Mutations in a minibinder against acyl carrier protein

The target was a chordate acyl carrier protein: LPLQVSGTFLQFVRHSSGEPLSLDSIKERVLYVLKLYDKIDPEKLTVNSHFMKDLGLDSLDQVEIIMAMEDEFGFEIPDHEAEKLMCPQEIVDYVADRHDVYE

The starting binder was an 81-residue minibinder: PSPMELLRAELERRLSPHDARLVYRLFVVAAGDLGQAREELSPGEAEQAFREKIELLREKIPGIPASEEFLNQFIAIVRAQ

Predicted complex (target, then binder):
């Protein structure tokens, strides 16, 4: 369903009134947010890159990443669940599960 | 109430709900990391390690108030544990 946009302000309309969130869109948005983090080398970033072991981040970086994901997707992740998310794929799976996304 | 609960309440009075949660979570993680390390540290070394971690928090997080009093409050709470 095409969304009609007045000017350039297209935001949540696609997700709230039209098509459901997809696994591909979740993955794209997770990776996009991570590429904005200045300590991540984009050449090392894959959906399976471990934040500490592969990307060289510390526990505080992980907290900052999770909070940025909360901002991107518009919901809060409980602290005890958030501390277990150590690679992009785990974030993708959490977000997909939270929204009952199938594809 | 626990020292960490008092810290959470103070953050919520001073910051937006989102920023308060972010700063609180960073402090919980920082305290946990230091708790694992401090078995081998003297009291003065433990205090310095806490201050260094807190200074990293202030450098990493936009919007955290730059307040020496706030940092000293956190250190006092963690040391009371």
């Amino acid at each position: 369903l095409p969304l009609q946009v007045s000017g350039t302000f297209l935001q949540f309309v696609r997700h709230s009134s039209g098509e459901p969130l997809s696994l591909d869109s979740i993955k794209e948005r997770v990776l996009y947010v991570l590429k904005l983090y200045d300590k991540i080398d984009p050449e090392k970033l894959t959906v399976n890159s471990h934040f500490m072991k592969d990307l060289g981040l510390d526990s505080l970086d992980q907290v900052e990443i999770i909070m940025a994901m909360e901002d991107e997707f518009g919901f809060e992740i409980p602290d005890h669940e958030a501390e277990k998310l150590m690679c992009p794929q785990e974030i993708v799976d959490y977000v997909a599960d939270r929204h009952d996304v199938y594809e | 109430p626990s020292p960490m609960e008092l810290l959470r309440a103070e953050l919520e009075r001073r910051l937006s709900p989102h920023d308060a949660r972010l700063v609180y979570r960073l402090f919980v993680v920082a305290a946990g990391d230091l708790g694992q390390a401090r078995e081998e540290l003297s009291p003065g070394e433990a205090e310095q390690a806490f201050r260094e971690k807190i200074e990293l928090l202030r450098e990493k997080i936009p919007g955290i108030p730059a307040s020496e009093e706030f940092l000293n409050q956190f250190i006092a709470i963690v040391r009371a544990q």

All structures and binding outcomes described here were predicted by computation, and none was measured.

The first mutant combined R21L, R25S and L26Y in the binder's second helix. Arg21 had formed a salt bridge with target Glu70 and rested against Met67 and Glu76, Arg25 had touched target Val63 and Asp79, and Leu26 had lain against target Leu60 and Val63. The mutations greatly weakened predicted affinity. The binder could no longer be placed reliably. Taking two arginines away from an acidic surface was a plausible cause, though the bulkier tyrosine could also have contributed.

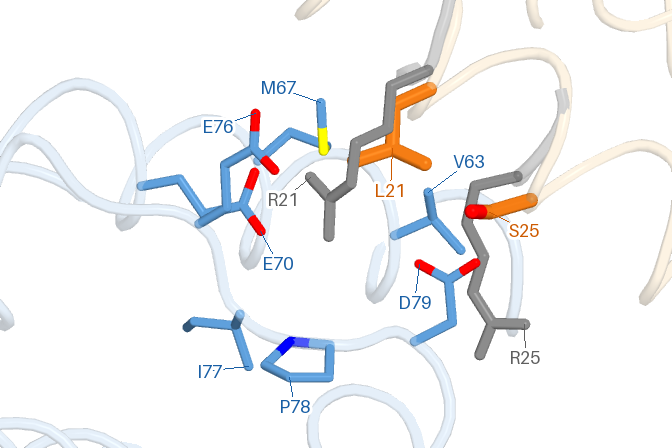
R25S and R21L are laid onto the earlier pose near target Val63, Met67, Glu70, Glu76 and Asp79, with old side chains gray, new ones orange and target residues blue. Dashes in these pictures mark polar contacts in a single prediction; the text follows the consensus of the predictions, so the two can differ.

Next came A30M in the second helix, with K53F and K60V in the third. All three original residues had only grazed target Leu60, and binder Lys60 had also brushed target Glu64. Compared with the current lead, still the starting design, this mutant showed a loss of predicted affinity. No dependable pose emerged, and such faint earlier contacts did little to explain why.

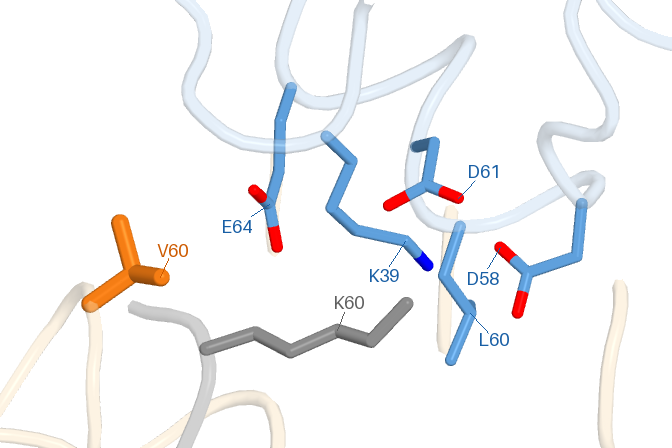
K60V is laid onto the earlier pose beside target Lys39, Asp58, Leu60, Asp61 and Glu64.

K53M was then tried alone, replacing the binder lysine at the edge of target Leu60. It lowered computed affinity and left the binding mode uncertain. Methionine has much of lysine's length without its charge, so a positive group here may have suited the target's acidic surface.

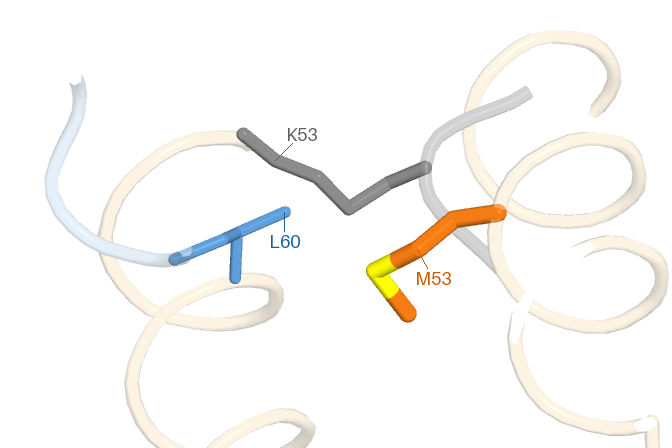
K53M is shown beside target Leu60.

V29T changed a second-helix valine that sat against target Ser59, Leu60 and Val63. Relative to the current lead, it produced much tighter predicted binding and was carried forward. Thr29 touched the same three residues, but the pose shifted and binder Lys60 settled against target Leu60. Threonine keeps valine's branched shape while swapping a methyl for a hydroxyl, which may have suited a spot where a serine adjoins hydrophobic residues. No new hydrogen bond from Thr29 was evident, so the benefit may also have come from the repositioning.

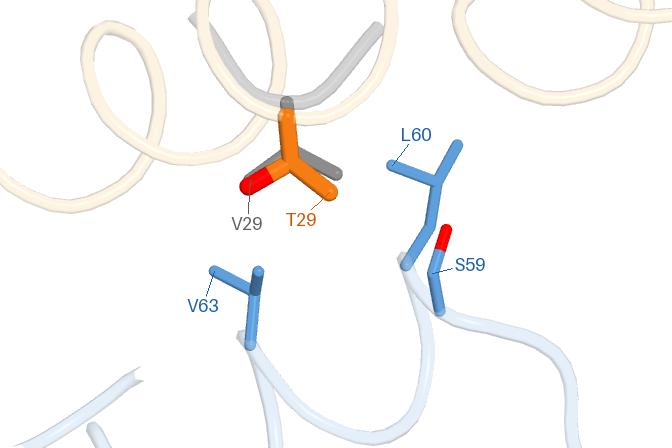
V29T is shown with target Ser59, Leu60 and Val63.

On that background came L26K, L56I and K60L. Binder Leu26 had contacted target Leu60 and Val63, and Leu56, in the third helix, had skimmed target Asp58 and Leu60. In the current lead, Lys60 lay against target Leu60, hydrogen-bonded to Tyr37 and formed salt bridges with Asp61 and Glu64, close to the like charge of target Lys39. These mutations weakened predicted affinity. In a shifted pose, Lys26 kept the leucine's contacts and added a salt bridge to target Glu64 and a hydrogen bond to Ser6, while Ile56 and Leu60 of the binder met target Val5. The new polar contacts apparently did not make up for the displaced third helix.

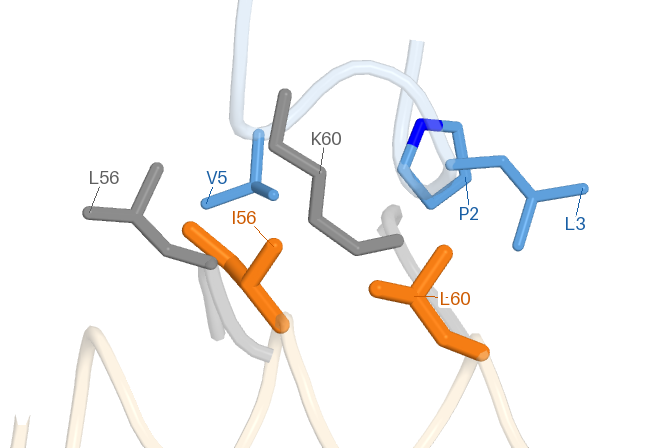
K60L and L56I are shown near target Pro2, Leu3 and Val5, with the old binder laid onto the new pose.

Another mutant carried Y24T, L26F and L56F. Tyr24, in the second helix, had just reached target Asp79, Leu26 had covered target Leu60 and Val63, and Leu56 had made only glancing contact. Against the current lead, it showed a large loss of predicted affinity. Both phenylalanines met target Leu60, but the binder moved, losing the hydrogen bond from His18 to target Asp71 and the salt bridge from Arg21 to target Glu76. Two rings around one leucine may have levered those polar contacts apart.

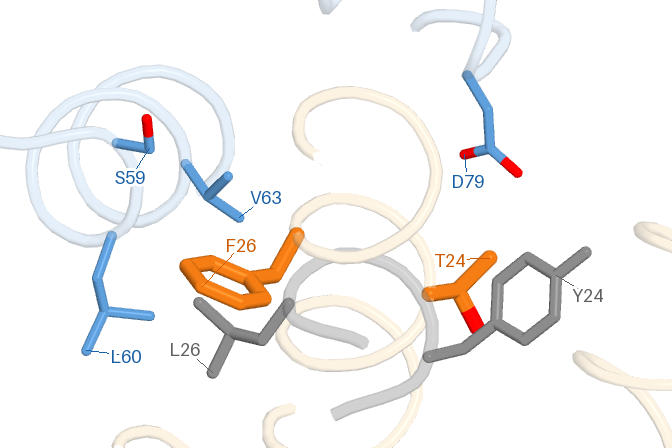
L26F and Y24T are shown with target Ser59, Leu60, Val63 and Asp79.

H18S, R21H and L56G followed. His18 and Arg21 in the second helix had both touched target Met67, the histidine bonding to target Asp71 and the arginine pairing with Glu70 and Glu76, while binder Leu56 lay at the margin. Together the mutations sharply lowered computed affinity, and no convincing complex was found. The shorter side chains probably could not reach the acids, and glycine may have destabilized the third helix.

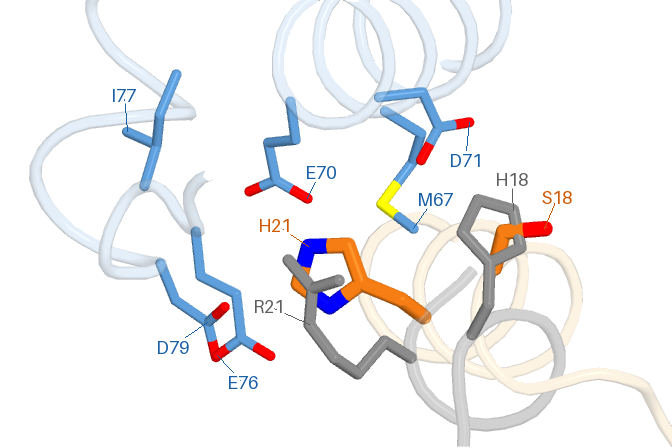
R21H and H18S are laid onto the earlier pose near target Met67, Glu70, Asp71 and Glu76.

R8F, T29I and L57M spanned three helices. Arg8 in the first had lightly touched target Asp79, Thr29 had sat against target Ser59, Leu60 and Val63, and Leu57 in the third had leaned on target Leu60. The set produced much looser predicted binding than the current lead, with no reliable pose. Given the V29T result, a larger, nonpolar residue at 29 was a reasonable suspect, though it was not tested alone.

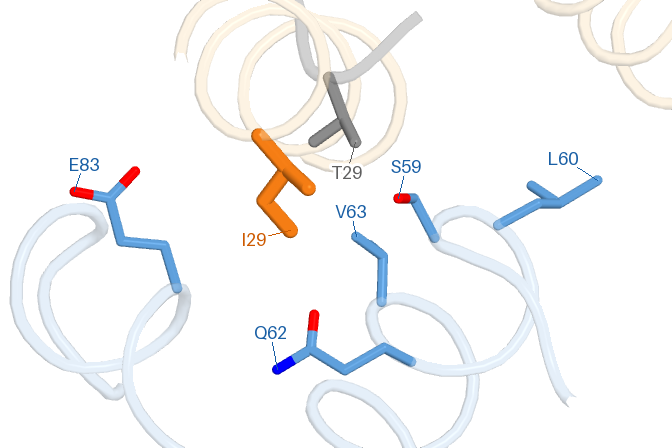
T29I is shown with target Ser59, Leu60, Gln62, Val63 and Glu83.

L22V, L26F and D33S all lay along the second helix. Leu22 had touched target Met67, Leu26 had met target Leu60 and Val63, and Asp33 had hydrogen-bonded to target Ser59. This combination greatly weakened predicted affinity, and the binder's position was unresolved. Reduced reach at 22, extra bulk at 26 or the missing carboxylate at 33 could each have been responsible.

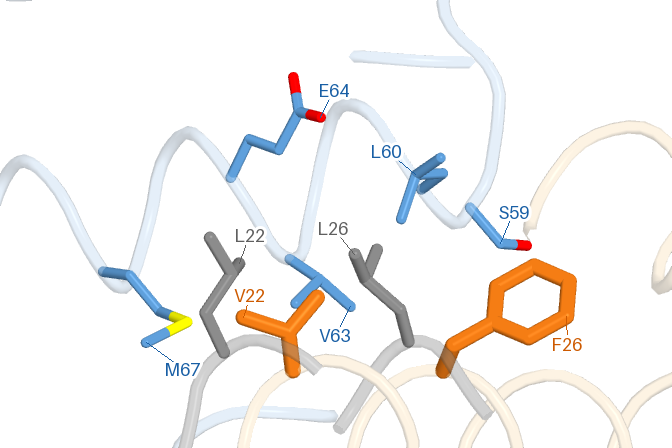
L22V and L26F are shown with target Ser59, Leu60, Val63, Glu64 and Met67.

The next mutant joined R25F, A30W and K60P. In the current lead, Arg25 lay across target Val63 and Met67, paired with Glu70 and Asp79, and hydrogen-bonded to the backbone of Ile77. Binder Ala30 scarcely reached target Leu60, and Lys60 engaged target Tyr37, Asp61 and Glu64. The mutant showed a large loss of computed affinity and could not be positioned with confidence. Phenylalanine could supply none of the arginine's polar bonds, tryptophan may have crowded its neighbors, and proline probably disturbed the third helix.

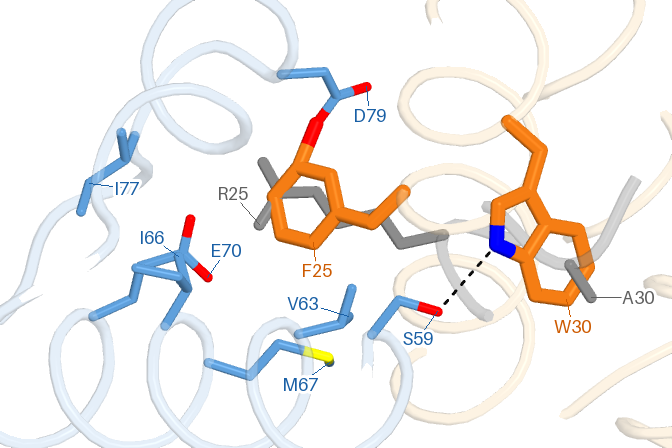
R25F and A30W are shown with target Ser59, Val63, Met67, Glu70, Ile77 and Asp79.

S16R changed a binder loop residue that had no lasting contact with the target. It lowered predicted affinity. The arginine found no steady partner either, and the pose shifted so that binder Leu57 and Lys60 no longer rested on target Leu60. That lost packing may have been the cost, although the contacts did not reveal why the binder moved.

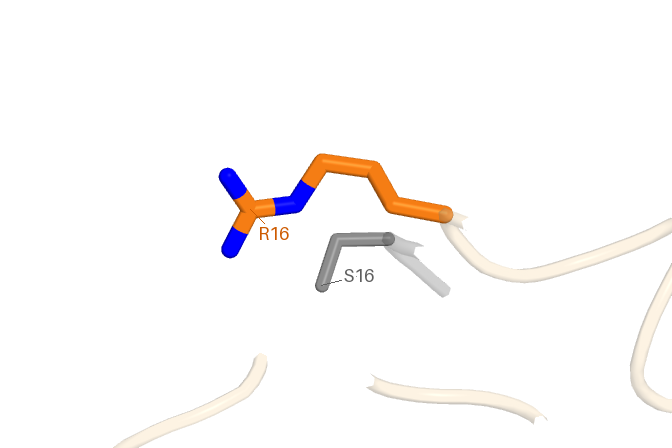
S16R is shown with no target residue close enough to draw.

Q73R replaced a glutamine in the binder's fourth helix, also without persistent target contact. It produced looser modelled binding than the current lead. Arg73 stayed unengaged, while a shift in pose cost binder Lys60 its packing against target Leu60 and Glu64. The effect seemed indirect, and suggested that extra positive charge was not enough in itself, even against an acidic target.

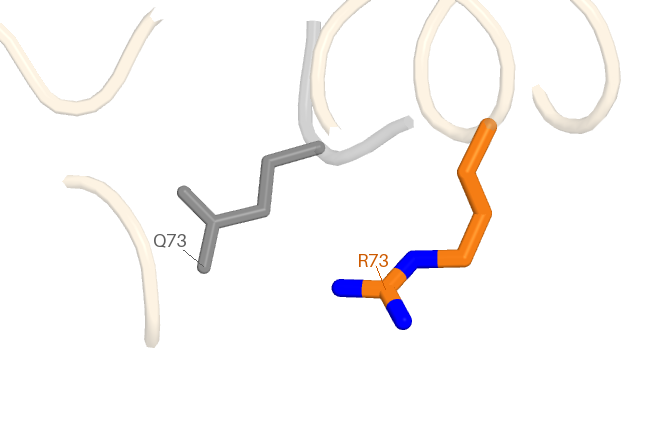
Q73R is shown with the old binder laid onto the new pose and no target residue near enough to draw.

L22F came with I54V and I61L. Leu22 had rested on target Met67, while the two third-helix isoleucines had made no steady target contact. These mutations greatly improved predicted affinity, and all three passed into the current lead. Phe22 spread over target Val63, Glu64 and Met67, whereas Val54 and Leu61 stayed out of the interface. The ring's broader coverage was the most visible explanation, but the other two mutations may have helped by adjusting the binder's own packing.

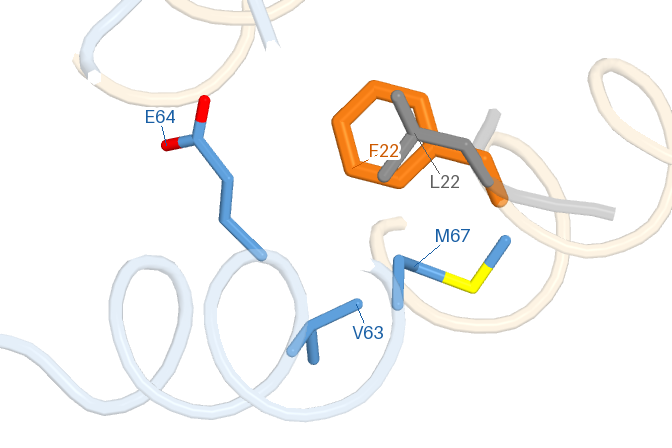
L22F is shown with target Val63, Glu64 and Met67.

F22L and L61I then restored two original residues, alongside K53M. Phe22 had covered target Val63, Glu64 and Met67, binder Leu61 had no regular partner, and Lys53 by now formed a salt bridge with target Asp58 while touching Leu60. Compared with the current lead, this mutant showed a large loss of predicted affinity, with no trustworthy pose. That fitted a role for the ring, but K53M had already been unfavorable alone, so the causes could not be separated.

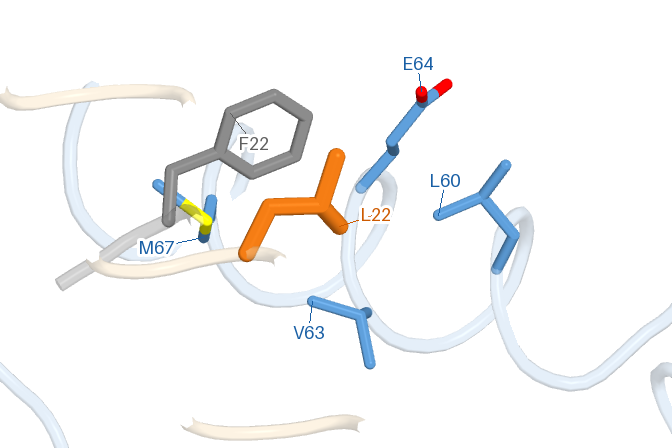
F22L is shown with target Leu60, Val63, Glu64 and Met67.

F22H, L56Y and K60V replaced the same ring, a leucine now resting on target Asp58, and the lysine bonded to target Tyr37, Asp61 and Glu64. They lowered computed affinity. His22 hydrogen-bonded to target Glu64 and kept Met67 but lost Val63. Tyr56 made hydrogen bonds to target Asp61, and Val60 touched only target Glu64. The added hydrogen bonds apparently did not repay the contacts given up.

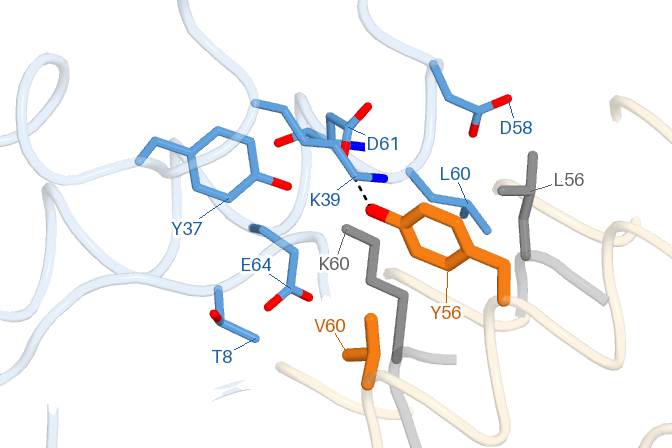
K60V and L56Y are shown with target Tyr37, Lys39, Asp58, Leu60, Asp61 and Glu64.

F22H was also tried with A30L and K60R, starting from the same Phe22 and Lys60 contacts and an alanine at the fringe of target Leu60. The result was looser predicted binding than the current lead. His22 again missed target Val63, Leu30 found no stable contact, and Arg60 paired with target Asp58 and Asp61. Binder Lys53 and Leu57 both came away from target Leu60. With the charge at binder position 60 preserved, thinner hydrophobic coverage seemed the likelier cause.

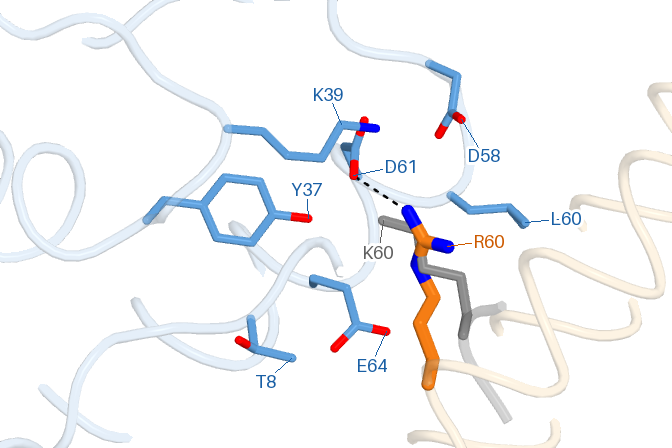
K60R is shown with target Tyr37, Lys39, Asp58, Leu60, Asp61 and Glu64.

R8K altered the first-helix arginine, which in the current lead formed a salt bridge with target Asp79. It left predicted affinity about as it was and was not retained. Lys8 made no sustained contact, suggesting that this bridge contributed little, perhaps because binder Arg25 already engaged the same aspartate.

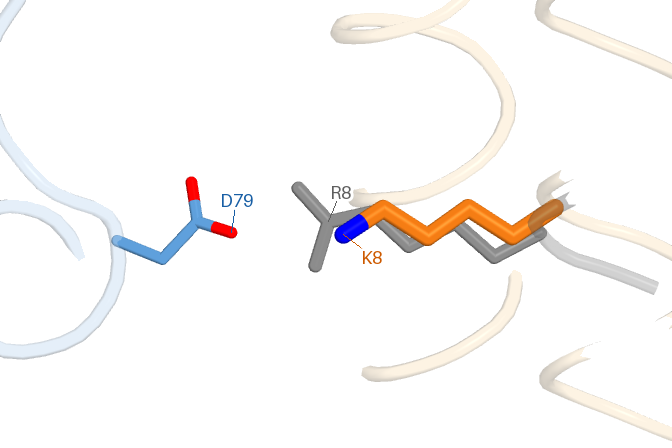
R8K is shown with target Asp79.

K60M replaced the binder lysine that lay against target Leu60 and bonded to Tyr37, Asp61 and Glu64. This mutant showed essentially no change in predicted affinity, and the current lead stood. Met60 lost the polar bonds but still lay against target Leu60 and Glu64, and binder Leu56 gained contact with target Leu60. That packing, with relief from repulsion by target Lys39, may have offset the lost salt bridges.

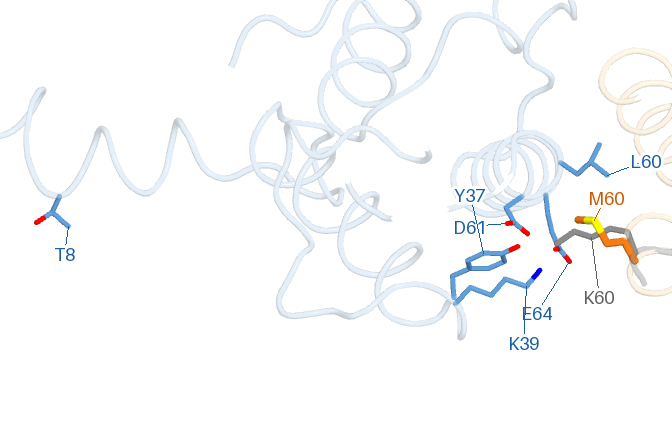
K60M is shown with target Tyr37, Lys39, Leu60, Asp61 and Glu64.

The best design carried L22F, V29T, I54V and I61L, had a confidently modelled interface, and was predicted to bind much more tightly than the start: PSPMELLRAELERRLSPHDARFVYRLFVTAAGDLGQAREELSPGEAEQAFREKVELLREKLPGIPASEEFLNQFIAIVRAQ

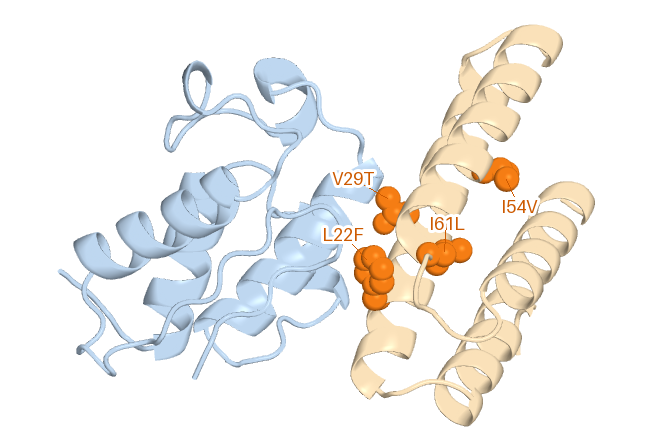
The whole final complex is shown with the target pale blue, the binder pale orange and the side chains that differ from the start as orange spheres.

Overall, the predictions favored a binder whose second helix covered target Leu60, Val63 and Met67 closely, with phenylalanine at 22, leucine at 26 and a small, polar threonine at 29. Of the retained mutations, only V29T was shown to help the prediction on its own. Around that hydrophobic center, the favored design placed positive side chains directly against the target's acids: Arg21 at Glu70 and Glu76, Arg25 at Glu70 and Asp79, and Lys53 at Asp58. Binder Asp33 hydrogen-bonded to target Ser59, and Leu57 helped enclose target Leu60. Binder position 60 accepted a long, unbranched lysine or methionine, and position 8 accepted arginine or lysine, so not every salt bridge was needed.

The predictions disfavored methionine at binder position 53 and arginines added outside the interface at 16 or 73. On the less direct evidence of combined mutations, they also argued against removing Arg21 or Arg25, putting a ring or a charge at 26, using a smaller or more polar residue at 22, enlarging 29, or placing glycine or proline in the third helix.